The target is a bacterial toxin 35 domain-containing protein from Pseudonocardiaceae, possibly just one domain of it. The binding site spans helices, strands and loops, mixing arginines and histidines with polar and greasy side chains.

Target sequence: MLCGTAGFGYRHIKARHMRDWQNLAGLVGSDWRSFTDFAIEQILKAPEPGFPSYNKKNDTWTYRAPVQIRDSNGNVVDTYRPVVSIANGDQKIITAFPAR

The starting design is an 87-residue helical minibinder: SEEEEFFENVEEGEFDKAFKVLARRIRRLKKAKKSERRRIVERLFRLFRRVSEKLIDKGSEEEQMEFMDLMWEFFVIEEEVEEEEEQ

Modelled complex:
Amino acid sequence: MLCGTAGFGYRHIKARHMRDWQNLAGLVGSDWRSFTDFAIEQILKAPEPGFPSYNKKNDTWTYRAPVQIRDSNGNVVDTYRPVVSIANGDQKIITAFPAR
Amino acid sequence: SEEEEFFENVEEGEFDKAFKVLARRIRRLKKAKKSERRRIVERLFRLFRRVSEKLIDKGSEEEQMEFMDLMWEFFVIEEEVEEEEEQ
Repeated sequence: MLCGTAGFGYRHIKARHMRDWQNLAGLVGSDWRSFTDFAIEQILKAPEPGFPSYNKKNDTWTYRAPVQIRDSNGNVVDTYRPVVSIANGDQKIITAFPAR
Repeated sequence: SEEEEFFENVEEGEFDKAFKVLARRIRRLKKAKKSERRRIVERLFRLFRRVSEKLIDKGSEEEQMEFMDLMWEFFVIEEEVEEEEEQ
């Protein structure tokens, strides 16, 4: 979800493209589906240096940030650097990719 | 064949070559007859999936960003195809 600024169209586009993205990525386990909304929200709130980056060809903003996976003791067991693209203007999520 | 070379290039991390195939297939989809579009979309999903699986771990940041651009182009067209089929 977009952080507190989401319009109605964002939810429709997000749900559809998140399903397609998960199918395309081949990473779909139950953990990634439940994790995805949280990860996207964190990335949009605190992108790493160099982001957001404007893509003039597609008129989109791209966000990226490290997202840590921790065990119950707080130890980092994995880190991803997902990429999220948002349409300029209405801030709809167009696509997301669970990169490392 | 083109698909055999595509999959070999993906497995070997030759993503630039794989992206050229994806881009060409997207152009074919844009020009395809309505009766052919769903089949082309389904094949494109499979190709994108294979690239995604390898690119997550092996792709450079530049390659990953280029892939995002291709995914965007494909999703825009795929959505139009679905809307046309629902009419």

All structures and outcomes here are computed, with each edit's effect inferred from a model's assessment of the interface rather than from experiment. Each round edits the current lead, the best design so far.

Round 1: what does F75N do? In binder helix 4, Phe75 packs against the target's His17, Asp20 and Thr95.

Prediction: binding is stronger, and the edit is kept. Asn75 hydrogen-bonds to the target's Arg16 and Thr95. This polar patch probably suits an amide better than a greasy ring.

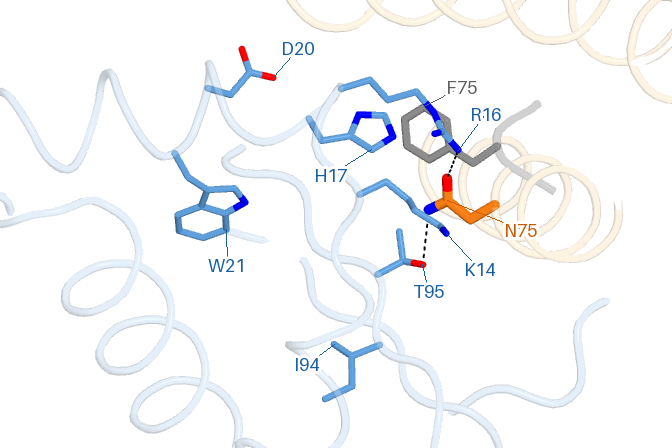
F75N near target Arg16, His17, Asp20 and Thr95, with the old side chain gray, the new one orange and target residues blue. These views use one predicted model apiece and draw its polar contacts as dashes; the text counts only contacts that most of the models share.

Round 2: what about Q64K and E79H, both in helix 4? Gln64 hydrogen-bonds to the target's Arg64 and rests on Phe97 and Ala99, while Glu79 grazes His12.

Prediction: the pair weakens binding and is dropped. His79 hydrogen-bonds to target Arg16, and Lys64 to the backbone of Arg100. But Lys64 also puts a positive charge beside target Arg64, which may outweigh those gains.

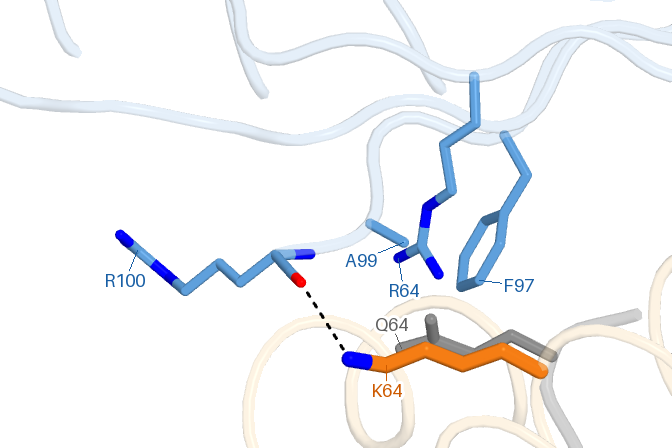
Q64K with target Arg64, Phe97, Ala99 and Arg100.

Round 3: how do D57Y and E61Y fare? Asp57 in helix 3 and Glu61 in helix 4 form salt bridges with the target's Arg100 and Arg81, respectively.

Prediction: weaker binding, so the lead stays. The model cannot place this variant reliably, though removing two acids that pair with arginines is a plausible cost.

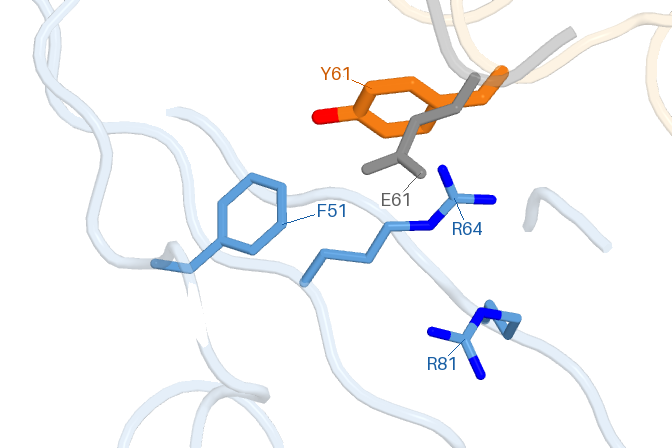
E61Y with target Phe51, Arg64 and Arg81.

Round 4: what follows from D57S, M65R and M71Q? Asp57 pairs with target Arg100. In helix 4, Met65 lies against the target's Phe51, Arg64 and Val83, and Met71 against His17, Thr95 and Phe97.

Prediction: binding is far weaker, and all three are discarded. The pose is uncertain, but a charged Arg65 seems ill suited to a largely greasy patch bordered by another arginine.

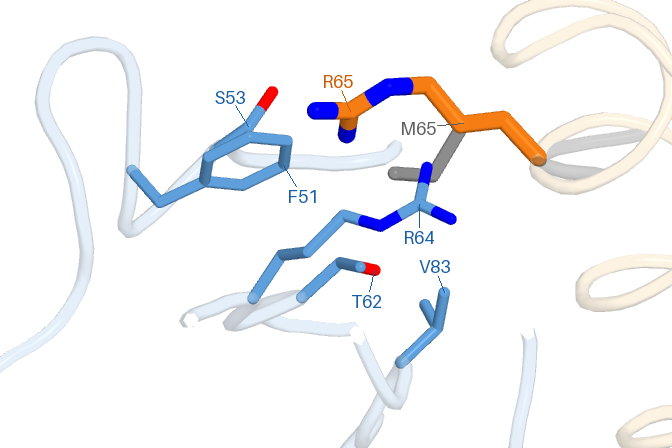
M65R, laid onto the earlier design's pose, with target Phe51, Arg64 and Val83.

Round 5: what happens with W72T and E73A in helix 4? Trp72 spreads across target residues including Asn58, Thr60, Ser85, Ile94 and Thr95. Glu73 forms a salt bridge with Lys57.

Prediction: binding strengthens, and both edits carry forward. Thr72 hydrogen-bonds to the target's Ser85 and Thr95 while still touching Ile94; Ala73 gives up the salt bridge. A small hydroxyl-bearing side chain may match these strands better than a bulky ring.

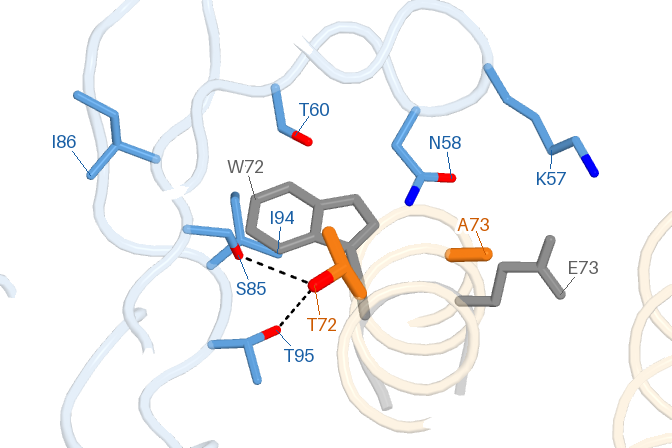
W72T and E73A with target Lys57, Asn58, Ser85, Ile94 and Thr95.

Round 6: and S52E with M68L? Ser52 in helix 3 hydrogen-bonds to the target's His17. Met68 in helix 4 covers Val83, Val84, Ser85 and Thr95.

Prediction: much weaker binding, and neither is kept. Glu52 retains the hydrogen bond but sits near the target's negative Asp20, while Leu68 shifts toward Thr62 and loses Thr95. Repulsion, poorer fit or both could be responsible.

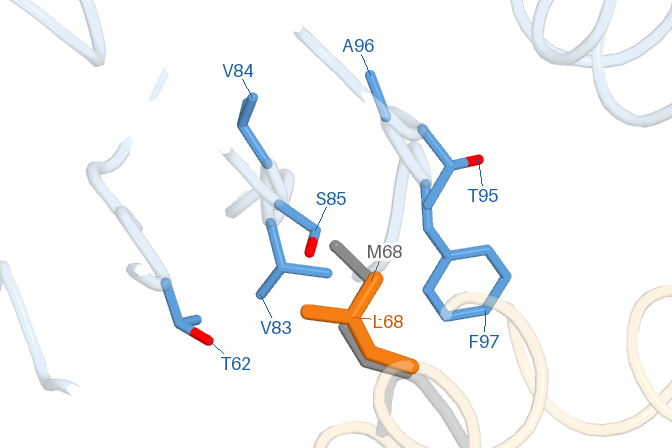
M68L with target Thr62, Val83, Ser85 and Thr95.

Round 7: what do F45S and M65G do? Phe45 in helix 3 leans on the target's Ala15 and Arg16, and Met65 on Phe51 and Val83.

Prediction: binding weakens sharply, leaving the lead in place. Ser45 only brushes target Arg16, and Gly65 makes no lasting contact. Two packing contacts are stripped away at once, and glycine may also loosen the helix.

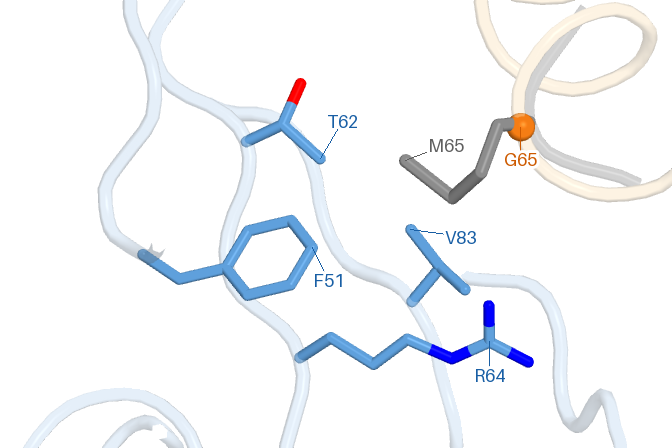
M65G with target Phe51, Thr62, Arg64 and Val83.

Round 8: how about L55I, D57Y and Q64D? Leu55 in helix 3 skims target Phe97, Asp57 pairs with Arg100, and Gln64 contacts Arg64, Phe97 and Ala99.

Prediction: the trio gives weaker binding and is set aside. Ile55 packs on target Phe97, and Asp64 forms a salt bridge with Arg64. However, Tyr57 leaves target Arg100, and binder Ile56 loses its backbone hydrogen bond to that residue. Releasing this loop may cost more than the new contacts return.

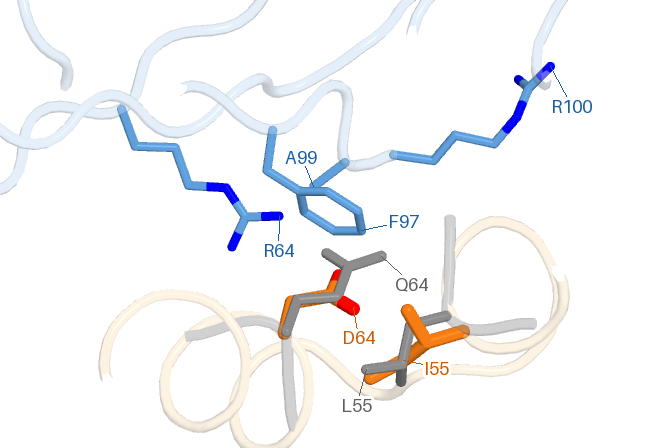
Q64D and L55I with target Arg64, Phe97 and Arg100, the old binder laid onto the new pose.

Round 9: what does D57N do alone? Asp57 both touches and charge-pairs with the target's Arg100.

Prediction: binding is essentially unchanged, and Asp57 stays. Asn57 hydrogen-bonds to target Arg100, suggesting that a neutral polar partner is enough here.

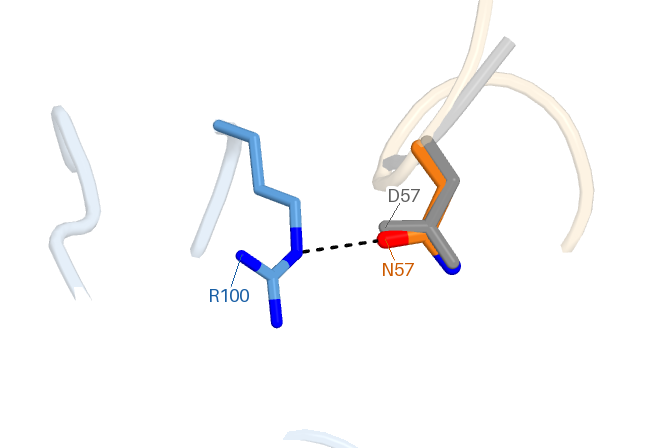
D57N with target Arg100.

Round 10: what about A73L? Ala73 makes only glancing contact with the target's Asn58.

Prediction: binding holds level, so the edit is not adopted. Leu73 is just as distant, apparently finding little to pack against.

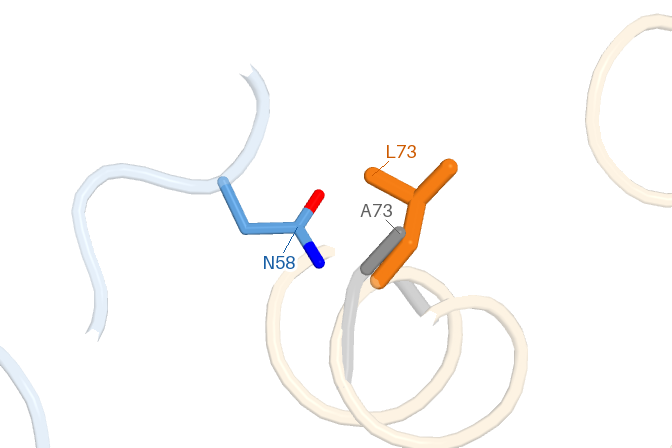
A73L with target Asn58.

Round 11: how do E53L and E79M fare? Glu53 in helix 3 pairs with the target's Arg19, while Glu79 pairs with Arg11 and touches Phe8.

Prediction: binding is about the same, and the lead stands. Both salt bridges go, but Met79 packs against target Phe8 and Ile94. Either the bridges contribute little or the packing compensates.

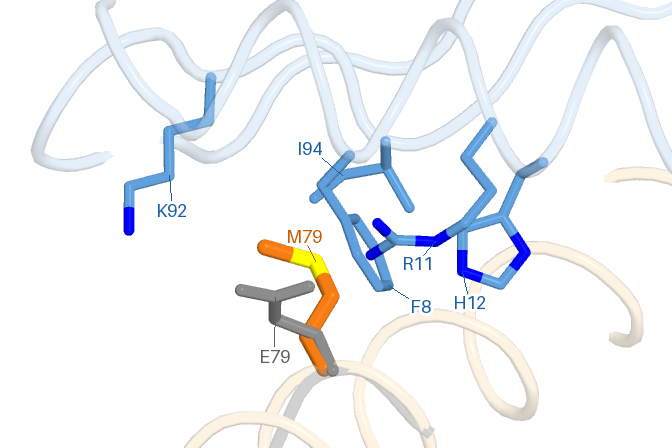
E79M with target Phe8, Arg11 and Ile94.

Round 12: what comes of I56V and M68V? Ile56 in helix 3 touches the target's Asp20 and Phe97 and makes a backbone hydrogen bond with Arg100. Met68 covers Val83 through Ser85, plus Thr95.

Prediction: stronger binding, with both valines retained. Val56 preserves the isoleucine's contacts, and Val68 nestles against target Val83 and Phe97. Shorter side chains may let the helices settle more snugly, though the two effects cannot be separated.

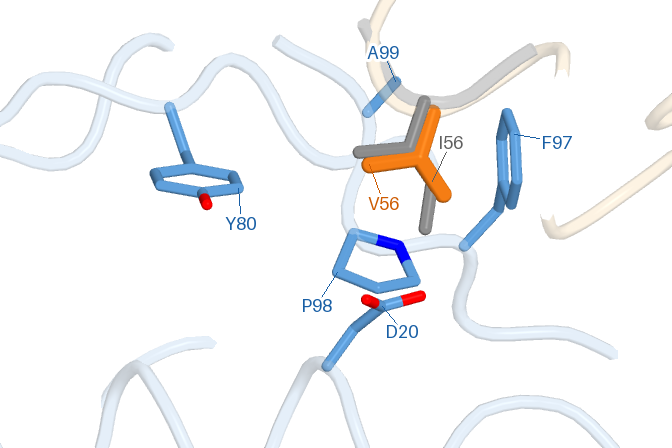
I56V with target Asp20 and Phe97.

Round 13: and R49E, E61D and V76I? Arg49 in helix 3 sits near the target's positive Arg19. Glu61 pairs with Arg81 but lies close to the negative Glu48, and Val76 in helix 4 grazes Ile94.

Prediction: binding comes out stronger, and all three join the lead. Glu49 has no regular partner, Asp61 bridges both target Arg64 and Arg81, and Ile76 packs on Asn58. Two like-charge encounters disappear, which probably helps alongside the added contacts.

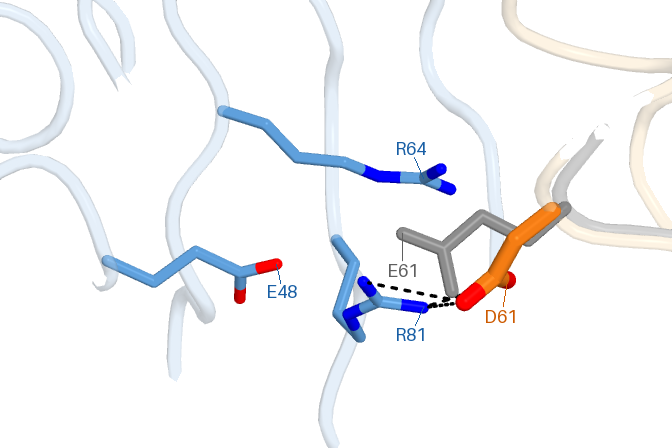
E61D with target Glu48, Arg64 and Arg81.

Round 14: what do V41A, M71A and E79D do? Val41 in helix 3 has no consistent target contact. Met71 rests on the target's His17, Thr95 and Phe97, and Glu79 on Phe8.

Prediction: no real change in binding, and none is kept. Ala41 stays clear and Ala71 loses most of the packing, while Asp79 adds a hydrogen bond to target His12. Met71 may be dispensable, or that bond may offset its loss.

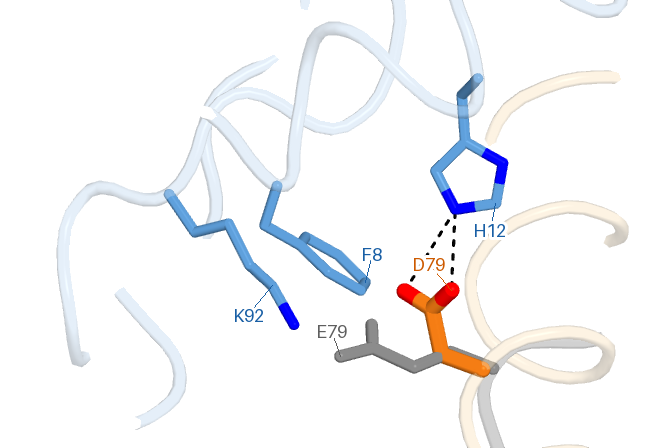
E79D with target Phe8 and His12.

Round 15: what about K58R and A73E? Lys58 in helix 3 has no stable target partner, and Ala73 brushes the target's Asn58.

Prediction: binding stays similar, as does the lead. Arg58 finds no partner either, and Glu73 restores the salt bridge to target Lys57. That bridge seems to matter little, hinting that Thr72 drove the gain in round 5.

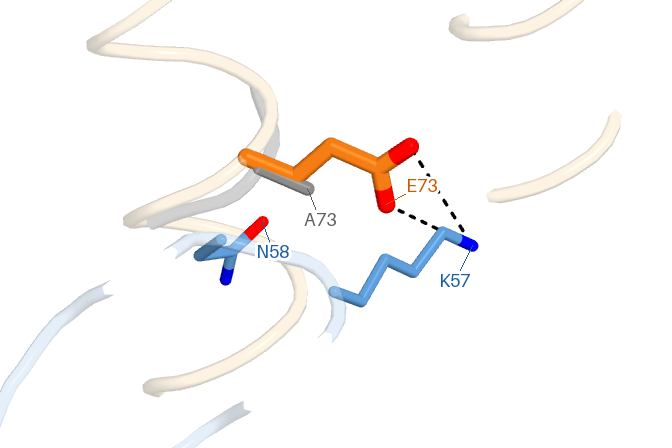
A73E with target Lys57 and Asn58.

Round 16: how do R27E and E78D fare? Arg27 in helix 2 does not engage the target, and Glu78 in helix 4 skims its His12 and Arg16.

Prediction: comparable binding, so both are left out. Glu27 remains unengaged. Asp78 gains a salt bridge with target Arg16, and the contacts do not explain why this brings no benefit.

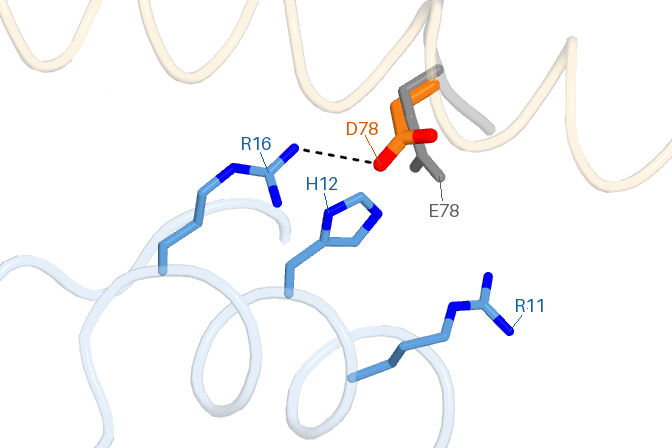
E78D with target Arg11, His12 and Arg16.

Round 17: what happens with D69N and F74Y in helix 4? Asp69 hydrogen-bonds to the target's Asn55 and Asn58, and Phe74 lies against Arg16.

Prediction: binding barely moves, and the lead is retained. Asn69 makes the same bonds, so charge seems unnecessary there. Tyr74 adds a hydrogen bond to target Arg16, perhaps one that water supplies equally well.

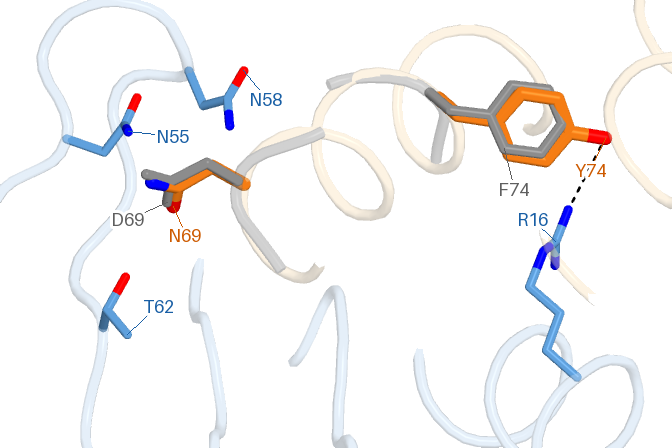
D69N and F74Y with target Arg16, Asn55 and Asn58.

The best design overall comes from round 13 and carries R49E, I56V, E61D, M68V, W72T, E73A, F75N and V76I. Its interface is confidently modelled, and its predicted binding is far stronger than the starting design's.

Final sequence: SEEEEFFENVEEGEFDKAFKVLARRIRRLKKAKKSERRRIVERLFRLFERVSEKLVDKGSDEEQMEFVDLMTAFNIIEEEVEEEEEQ

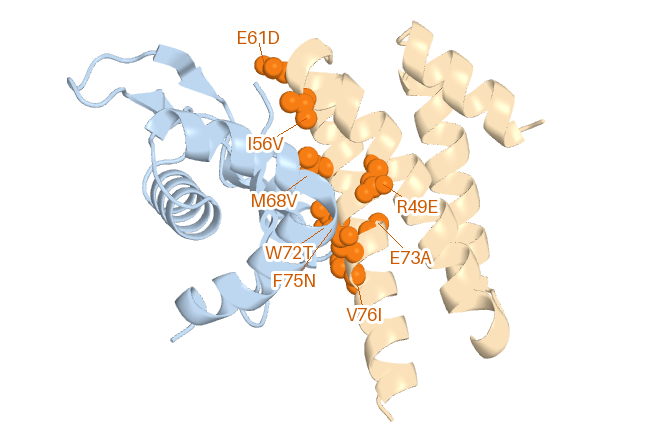
The final complex, with the target pale blue, the binder pale orange and side chains that differ from the start as orange spheres.

So what does this target want? The predictions favor hydrophobic packing on its Phe51, Val83 and Phe97, supplied by binder Met65, Phe67 and compact valines at 56 and 68, with Phe45 against target Ala15 and Arg16. Around target Ser85, Thr95 and Arg16, they favor small hydrogen-bonding residues, Thr72 and Asn75, over aromatic rings. Target Arg64 and Arg81 suit a short acid at binder position 61, supported by Gln64, while Arg100 suits Asp or Asn at 57 and a backbone hydrogen bond from 56.

The predictions argue against placing like charges beside target Arg64 or Asp20, putting tyrosine at binder position 57, or trading Met65 for arginine or glycine, although each warning comes from combined edits. Binder positions 73, 78 and 79 look tolerant, and extra salt bridges at 73 and 78 bring no predicted gain.